A minibinder against a DinB-like domain-containing protein from Paenibacillaceae

The starting design was an 82-residue minibinder with three helices, which lay against a DinB-like domain-containing protein from Paenibacillaceae through its second and third helices and the loop between them. All structures and effects on binding described here were computed estimates, and none was measured.

Target sequence: MDDQLIFQQLKLNRSRTLEAAASVTEEEADRIPNGFNNNIRWQLGHILTTQERMAFRFIGEPLGLPEELTGLFVNGTKPADWTSAPPDLATLRRLLEEQPERIRERLQGRLQTPLTLPFKDFTALEEALVFSIGHEAMHAGFLKALHRITAAAQ

Starting design: SDDDDFFGSPSERREARALRAARRYFVEGESPSSIPEEEVVELLRDAQADMEEAAEDSDDDDDGFFPSPTAQLILLILFALD

The two are predicted to dock like this:
Amino acid sequence: MDDQLIFQQLKLNRSRTLEAAASVTEEEADRIPNGFNNNIRWQLGHILTTQERMAFRFIGEPLGLPEELTGLFVNGTKPADWTSAPPDLATLRRLLEEQPERIRERLQGRLQTPLTLPFKDFTALEEALVFSIGHEAMHAGFLKALHRITAAAQ
Amino acid sequence: SDDDDFFGSPSERREARALRAARRYFVEGESPSSIPEEEVVELLRDAQADMEEAAEDSDDDDDGFFPSPTAQLILLILFALD
Repeated sequence: MDDQLIFQQLKLNRSRTLEAAASVTEEEADRIPNGFNNNIRWQLGHILTTQERMAFRFIGEPLGLPEELTGLFVNGTKPADWTSAPPDLATLRRLLEEQPERIRERLQGRLQTPLTLPFKDFTALEEALVFSIGHEAMHAGFLKALHRITAAAQ
Repeated sequence: SDDDDFFGSPSERREARALRAARRYFVEGESPSSIPEEEVVELLRDAQADMEEAAEDSDDDDDGFFPSPTAQLILLILFALD
């Protein structure tokens, strides 16, 4: 698969995520609507963290984000269990905006790299990156719905 | 209230709601902005429940899992029709 196409899709989907969250306030980001287990801040962090791990973890590369940050947002976490302060929205937006180019700079020409840790039935890095594009789109949809609910509930 | 007439399993009822919503938005052209807030809440709760059930039954790694077909459909309805 053409590396440039994958990197373009990462960038496109990230811009849609950032657009979906553009008007979210800090107060809205922290709300957990009745019946839900996470909030918009978690969704943004989860998108960031999952993309970082798909880009680097399964080929044995160090993450470009600190574990203290990513550990707040891995699958199975939720805001109610946080024991340290999550990033503010300005920080999350900056990290989200910077991530696609950082991934491209580190991984261009390398997307055929075999995975060194098992993930699904995938064999190469490009499959994990394609997975992460779909994953981001789904969580961006969840984020948009959370925002609509939190704005209406006020 | 027609949604409450389905007697299938919880998962089958969520799928039925998702398919009915998908018909309205992908076939009949209804705008996501016109979705009643009660329906948005119900669909999103369905997606959450479906994803939680998948995670409980799964050997998936701790880095993430792909939502079930039902949850994928729900989230695409809420995002792609925007």

Binder helix 2 ran across the target's Phe36 loop and a helical face bearing Phe142, Ala145 and Ile149. The binder's acidic connecting loop reached target Arg53, Asn75, Lys120 and Phe131, while helix 3 covered the target from Met138 to Ala145. Each variant was made from, and compared with, the best design up to that point, called the working design. All swaps were in the binder.

(1) Leu44Tyr/Asp63Tyr had a loss as its predicted consequence for complex formation. Binder Leu44 had sat in a hydrophobic patch formed by target Phe36, Phe142, Ala145, Leu146 and Ile149, and loop residue Asp63 had formed a salt bridge with target Arg53 beside Phe58. The variant could not be placed reliably on the target. Tyrosine may have been too large for the patch, and at position 63 it removed a complementary charge, but the two effects could not be separated. Neither swap was kept.

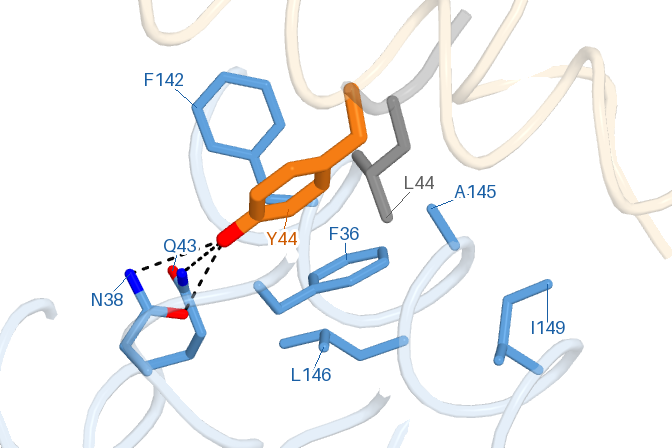
Leu44Tyr near target Phe36, Phe142, Ala145, Leu146 and Ile149, with the old side chain in gray, the new one in orange and target residues in blue. Dashes in these pictures mark polar contacts in a single prediction; the discussion ignores those that don't recur across predictions.

(2) Pro32Ala/Met51Thr was predicted to make the design bind worse. Binder Pro32, in a loop, had only grazed target Arg148, and Met51, in helix 2, had only grazed target His139. Such faint contacts did little to explain why the variant had no dependable pose. Losing proline's rigidity or placing a β-branched threonine in a helix might have disturbed the binder itself. The pair was dropped.

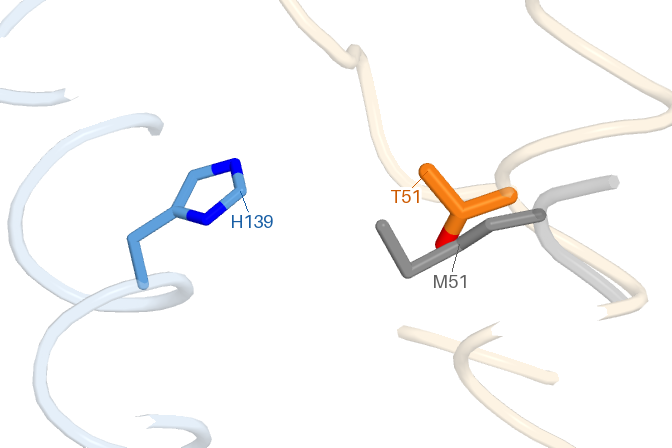
Met51Thr beside target His139.

(3) The computed verdict on Glu37Leu was greatly improved binding. Near the start of binder helix 2, the glutamate had formed a salt bridge with target Arg148 and touched Ala152. Leucine gave up the charge pair and rested against target Arg148, Ile149 and Ala152. Binder Val40 also gained contact with target Ala145, although binder Asp60 lost its salt bridge to target Lys120. Covering this largely nonpolar stretch of helix was apparently worth more than an ion pair, which competes with water at a protein surface. The variant became the working design.

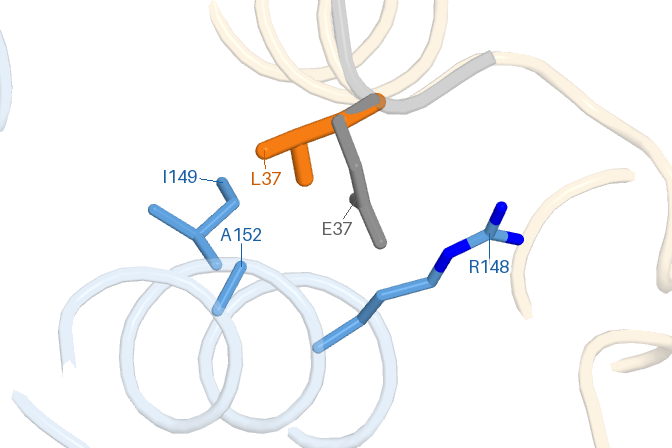
Glu37Leu with target Arg148, Ile149 and Ala152.

(4) Phe66Ser was, by prediction, probably a neutral change. The phenylalanine in the binder's connecting loop had leaned on target Phe131, whereas serine only brushed Phe131 and Lys120. Elsewhere, binder Leu81 gained contact with target Lys144, and binder Asp62 lost its salt bridge to target Arg53. The aromatic contact thus seemed dispensable or easily offset. The working design was unchanged.

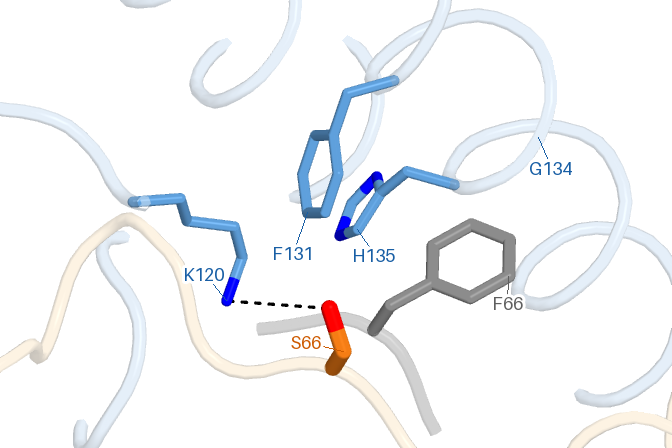
Phe66Ser near target Lys120, Phe131, Gly134 and His135.

(5) The predicted outcome of Ala22Gly was no real change in binding. The position lay in binder helix 1, and neither residue made lasting contact with the target. Glycine usually destabilizes a helix, but no cost was evident here, even though the distant binder Asp63 lost its contacts with target Arg57 and Phe58. The swap was not adopted.

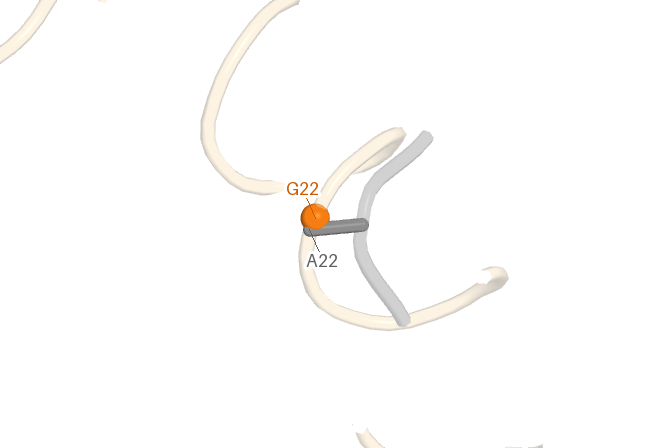
Ala22Gly, with no target residue close enough to be drawn.

(6) For Val40Phe/Gly64Trp/Leu76Val, the modelled consequence for complex formation was a large loss. Binder Val40 had fitted against target Ala145, Arg148 and Ile149. Loop residue Gly64 had passed close to target Asn75, Phe119, Lys120 and Phe131, and Leu76 in helix 3 had no persistent target contact. No credible arrangement of the complex emerged. Crowding by either new ring was plausible, as was the loss of glycine's backbone freedom, but no swap was tested alone. All were discarded.

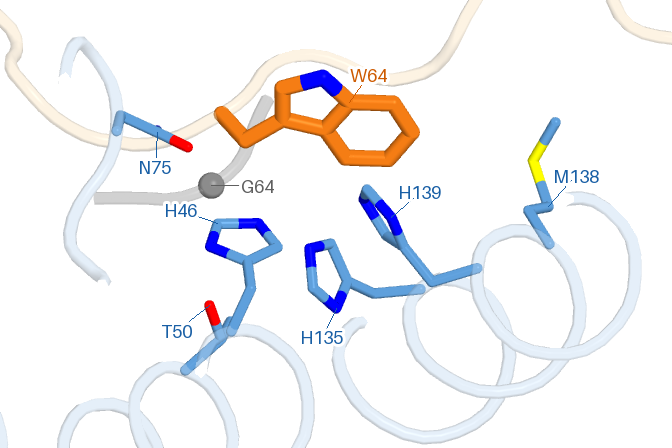
Gly64Trp among target His46, Thr50, Asn75, His135, Met138 and His139.

(7) Phe65Tyr/Phe66Tyr/Leu75Phe was expected to make the design bind less well. Binder Tyr65, like the phenylalanine before it, only skimmed the target around Asn75 and Phe131, and Tyr66 retained the contact with target Phe131. In binder helix 3, Phe75 met the same target residues as leucine had, Met138 and Phe142. The added hydroxyls and bulk therefore brought no firm new contact. Binder Asp62 lost its salt bridge to target Arg53, but that had also happened in variant 4 without penalty, so the cause remained unclear. The swaps were not retained.

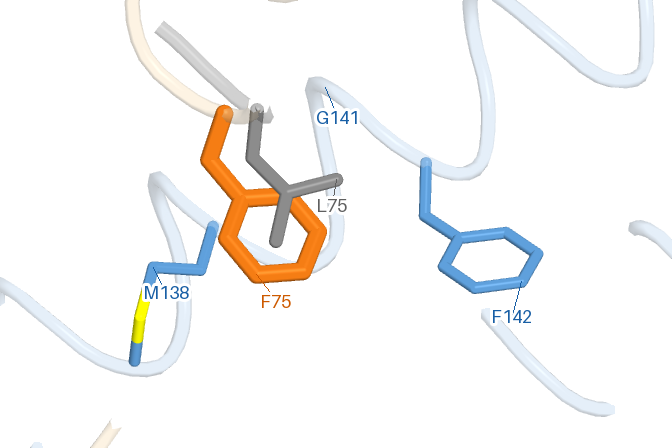
Leu75Phe against target Met138, Gly141 and Phe142.

(8) The modelled verdict on Arg45Asn was reduced binding. Both side chains at this position in binder helix 2 lay against target Phe36, so the contacts did not account for the difference. Arginine's long aliphatic stem and cationic tip may suit an aromatic ring better, and asparagine is also a poorer helix former. Arg45 stayed.

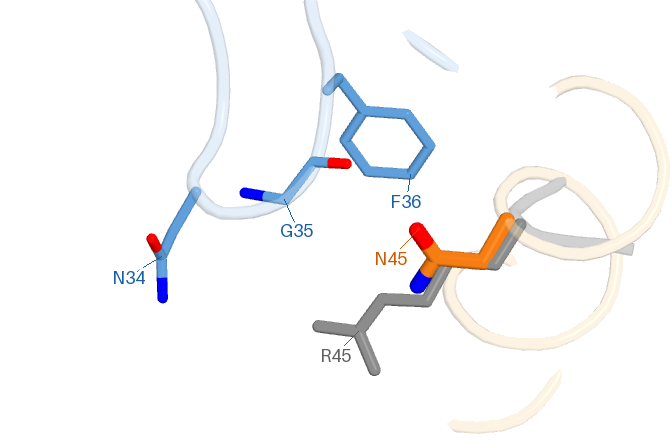
Arg45Asn next to target Asn34, Gly35 and Phe36.

(9) Ile35Leu/Leu44Asp/Phe79Val probably gave a much worse binder, according to the prediction. Binder Ile35 had hydrogen-bonded to target Arg148 through its backbone, and Leu44 had occupied the hydrophobic patch. Phe79, in helix 3, had covered target Ala140 and Gly141 while making a backbone hydrogen bond to Lys144. The variant's placement on the target was uncertain. A carboxylate among nonpolar side chains was the most obvious suspect, although valine would also cover less of the flat surface under Phe79. None of the swaps was carried forward.

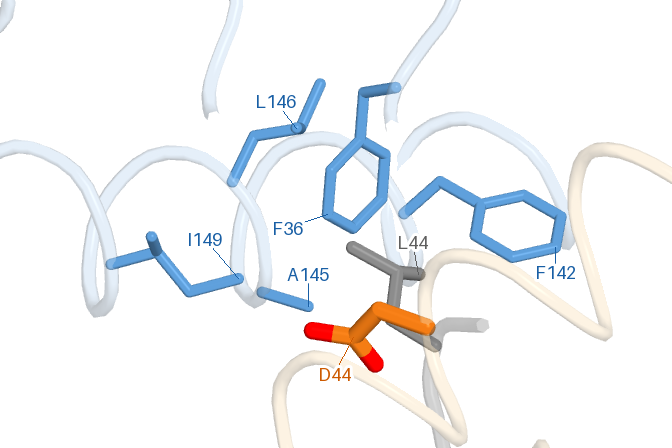
Leu44Asp among target Phe36, Phe142, Ala145, Leu146 and Ile149.

(10) The computed outcome of Ala22Gly/Phe65Leu/Phe66Ser was a gain in binding. Where binder Phe65 had made only glancing contacts, leucine settled against target Thr50, Asn75, Phe131 and His135. Binder Ser66 exchanged the contact with target Phe131 for a hydrogen bond to Lys120, and Gly22 remained away from the interface. The acidic residues also shifted, with binder Asp62 gaining target Arg57, Phe58 and Phe119 as Asp63 lost Arg53, Arg57 and Phe58. Because Ala22Gly and Phe66Ser had each been neutral alone, the gain pointed to Phe65Leu, perhaps in cooperation with the serine. The smaller, more flexible leucine may have entered a recess that the ring could not. All three swaps joined the working design.

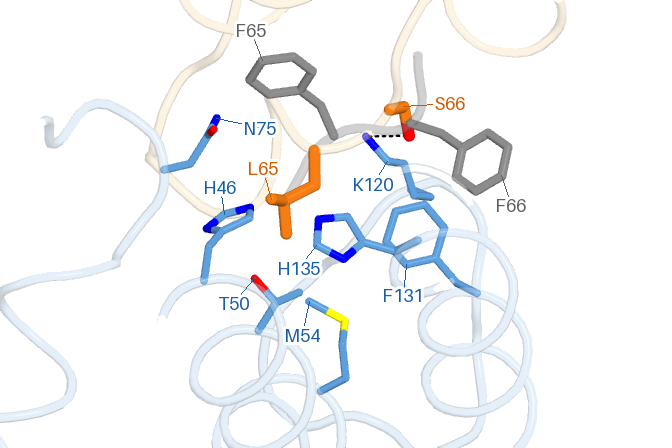
Phe65Leu and Phe66Ser near target Thr50, Asn75, Lys120, Phe131 and His135.

(11) Pro36Ser/Val41Ser/Ser66Phe had a large loss as its predicted consequence for complex formation. Binder position 36, just before helix 2, stayed clear of the target with either residue. Binder Val41 had been in firm contact with target Phe36 and Ile149, which serine scarcely reached, and Phe66 traded the hydrogen bond to target Lys120 for contact with Phe131. Binder Val40 and Leu78 both lost target Ala145, and binder Phe79 lost target Ala140, despite new contacts from binder Met51 and Asp82. A small polar residue at position 41 may have loosened the hydrophobic core of the interface, though the other swaps could have contributed. The variant was set aside.

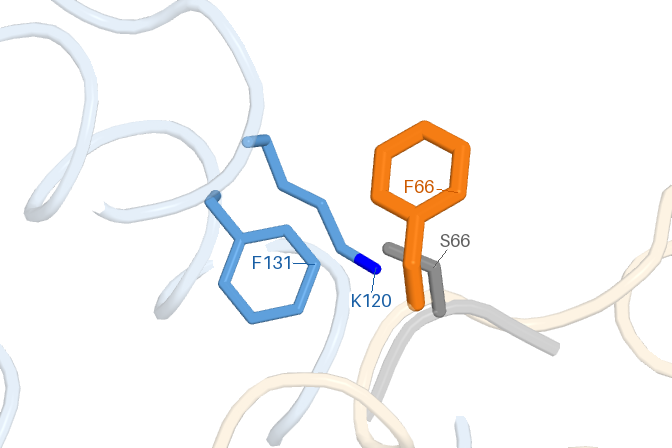
Ser66Phe with target Lys120 and Phe131.

(12) Val40Leu/Pro67Phe was predicted to make the design bind better. Binder Leu40 contacted target Ala145, Arg148 and Ile149, as valine had, with a longer side chain better suited to a helix. In the connecting loop, Pro67 had touched only target Met138, whereas phenylalanine spread over His135, Met138 and His139. Binder Phe79 also gained target Ala137, while binder Ile35 and Leu37 lost their contacts with target Arg148. The broader coverage by Phe67 offered the most visible explanation, but neither swap was isolated. Both were carried into the working design.

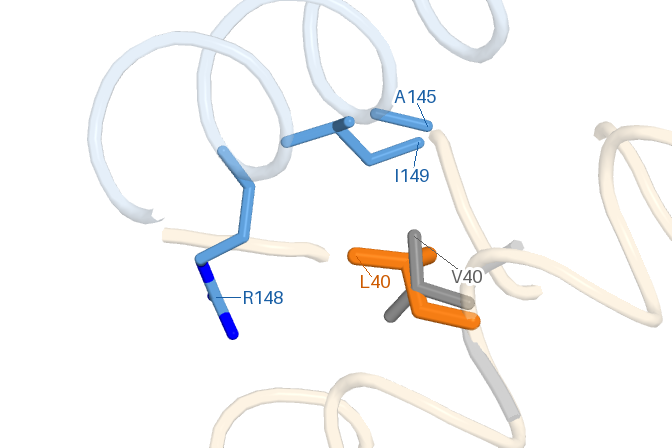
Val40Leu against target Ala145, Arg148 and Ile149.

(13) The predicted verdict on Val41Ala/Asp62Glu was reduced binding. Binder Ala41 fell almost out of reach of target Phe36 and Ile149, and the neighboring Leu40 lost Ile149 as well. Binder Glu62 preserved the salt bridge to target Arg53, added one to Arg57 and reached Phe58 and Phe119. Since the loop gained contacts while helix 2 lost them, the shortened side chain at position 41 was the likelier cause, in line with variant 11. Neither swap was kept.

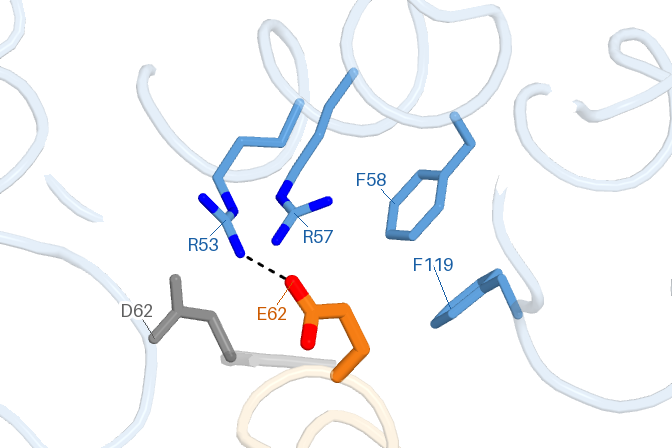
Asp62Glu near target Arg53, Arg57, Phe58 and Phe119, with the old binder laid onto the new pose.

(14) Leu44Arg/Gln48Leu/Phe67Glu was, by prediction, probably a far worse binder. Binder Gln48, in helix 2, had hydrogen-bonded to the backbone of target Gly35 and Asn37 while lying against Phe36 and Phe142, and leucine could not supply those bonds. The other swaps put charges where binder Leu44 had met the hydrophobic patch and where Phe67 had covered target Met138 and the flanking histidines. No trustworthy pose was obtained. The cost of burying charge was a reasonable explanation, although the individual shares were unknown. The variant was discarded.

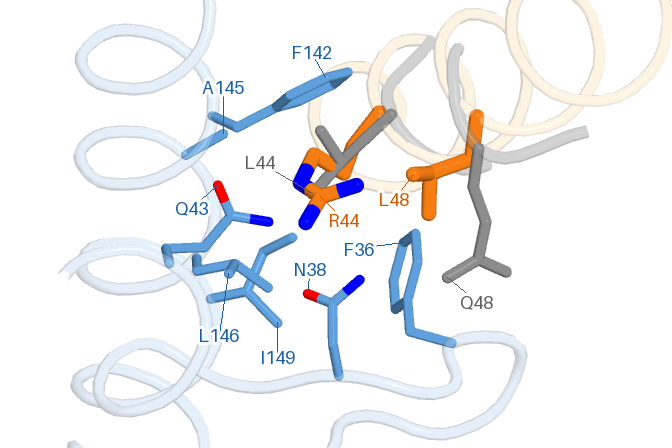
Leu44Arg and Gln48Leu near target Phe36, Asn38, Phe142, Ala145, Leu146 and Ile149.

(15) The modelled outcome of Leu37Ala/Phe67Ser/Leu75Met was a large loss of binding. Binder Ala37 no longer reached target Ile149 or Ala152, and Ser67 left His135, Met138 and His139 for a faint contact with Lys120. Binder Met75 preserved leucine's contacts with target Met138 and Phe142. Binder Gln48 slipped off target Phe142, and new hydrogen bonds from binder Ile35 and Arg45 evidently did not compensate. The result was consistent with a need for substantial nonpolar side chains at position 37, position 67 or both. The working design stood.

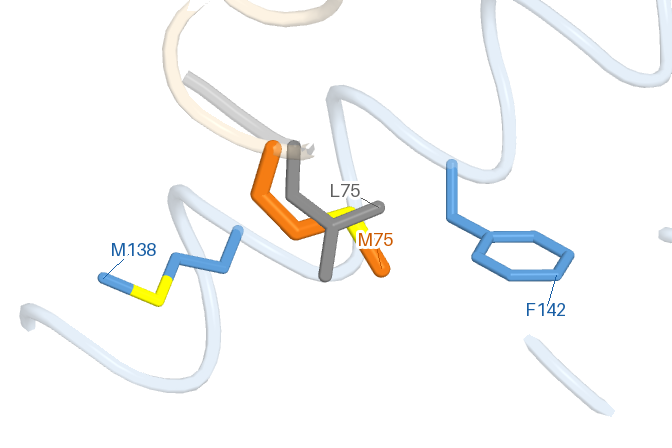
Leu75Met against target Met138 and Phe142.

(16) Leu44Ala/Gln48Ala made no appreciable difference to predicted complex formation. Binder Ala44 retained only target Phe36 from the hydrophobic patch, and Ala48 kept target Phe142 but lost the hydrogen bonds to the target loop. Other binder residues gained contacts, Ala47 with target Phe142, Glu52 with Asn37 and Leu76 with Met138, although Val41 lost target Phe36 and Phe79 lost Ala140. Small residues may have let the helix resettle. This tolerance suggested that any harm from earlier swaps at position 44 came from added bulk or charge more than from the absence of leucine. The alanines were not adopted.

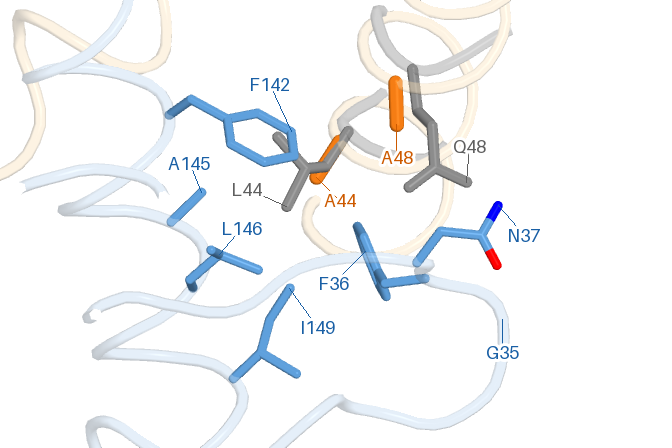
Leu44Ala and Gln48Ala with target Gly35, Phe36, Asn37, Phe142, Ala145, Leu146 and Ile149.

(17) Leu19Arg was expected to make the design bind worse. Neither residue at this position in binder helix 1 engaged the target, and the only contact change was that binder Leu76 reached target Met138. The interface therefore offered no explanation, and an indirect effect on the binder's fold was only a possibility. Leu19 was retained.

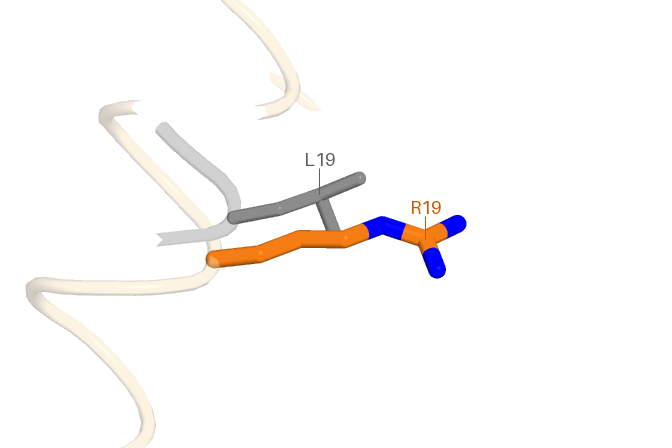
Leu19Arg, with no target residue near enough to be shown.

(18) The computed verdict on Phe26Leu/Asp62Glu was essentially unchanged binding. Position 26, in binder helix 1, remained off the interface. Binder Glu62 held the salt bridge to target Arg53 and extended to Phe58 and Phe119, without evident benefit. Either acid seemed adequate there, which strengthened the suspicion of Val41Ala in variant 13. The working design was left as it was.

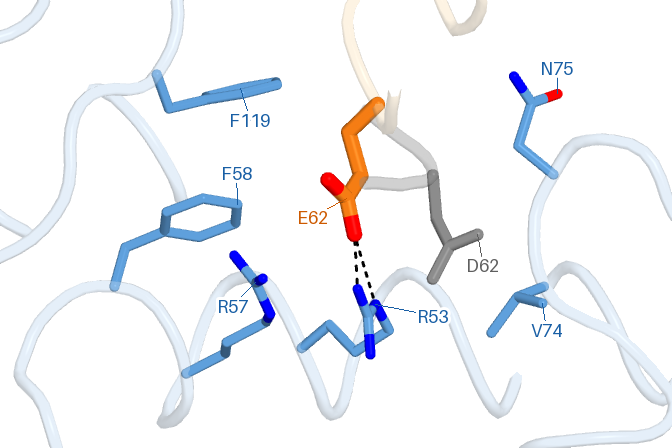
Asp62Glu near target Arg53, Arg57, Phe58 and Phe119.

(19) The predicted outcome of Leu19Arg/Asp62Glu was no real change in binding. Binder Arg19 again made no steady target contact, and Glu62 again paired with target Arg53 while touching Phe58 and Phe119. The glutamate may have offset the loss seen with Leu19Arg alone, but it had brought no net gain in variant 18, so that reading was tentative. Neither swap was carried forward.

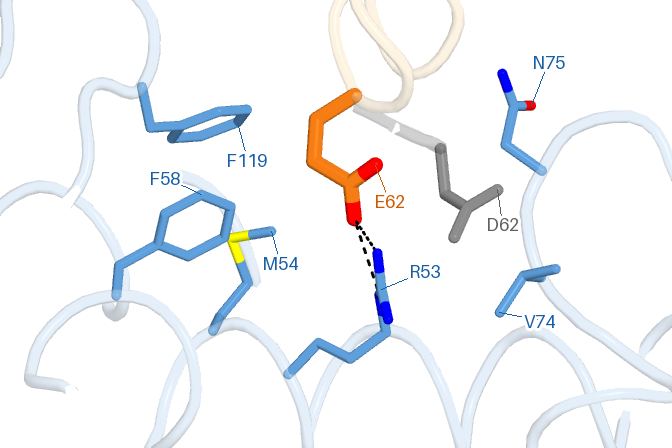
Asp62Glu beside target Arg53, Met54, Phe58 and Phe119.

The best design overall was variant 12, which differed from the start by Ala22Gly/Glu37Leu/Val40Leu/Phe65Leu/Phe66Ser/Pro67Phe. It was predicted to bind far better than the starting design, and its interface was modelled with confidence.

Final design: SDDDDFFGSPSERREARALRAGRRYFVEGESPSSIPLEELVELLRDAQADMEEAAEDSDDDDDGLSFSPTAQLILLILFALD

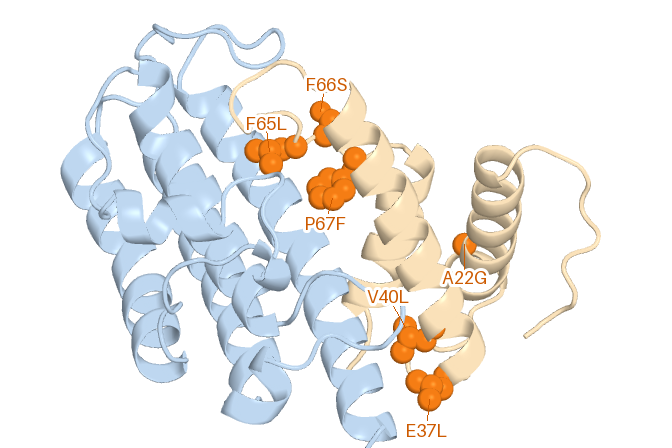
The whole final complex, with the target in pale blue, the binder in pale orange and the side chains that differ from the start as orange spheres.

The predictions favored a binder that covered the target's nonpolar surface, from Phe36 and Phe142 to Ile149 and Ala152, with aliphatic side chains on helix 2. Leucine at binder position 37 had the clearest support, accompanied by leucine at 40, valine at 41 and arginine in preference to asparagine at 45. Binder Leu44 and Gln48 sat centrally but could be reduced together to alanine. In helix 3, binder Leu75, Leu78 and Phe79 covered the target helix from Ala137 to Ala145, although their individual importance was not established.

In the connecting loop, the favored arrangement was leucine at binder position 65 against target Phe131 and His135, serine at 66 bonding to target Lys120, and phenylalanine at 67 over target His135, Met138 and His139. Acidic residues at binder positions 62 and 63 complemented target Arg53. The predictions disfavored variants with a charge or tyrosine at binder position 44, large rings at 40 and 64, small residues at 37 or 41, or a polar residue at 67, with the caveat that each of these was tested only alongside other swaps.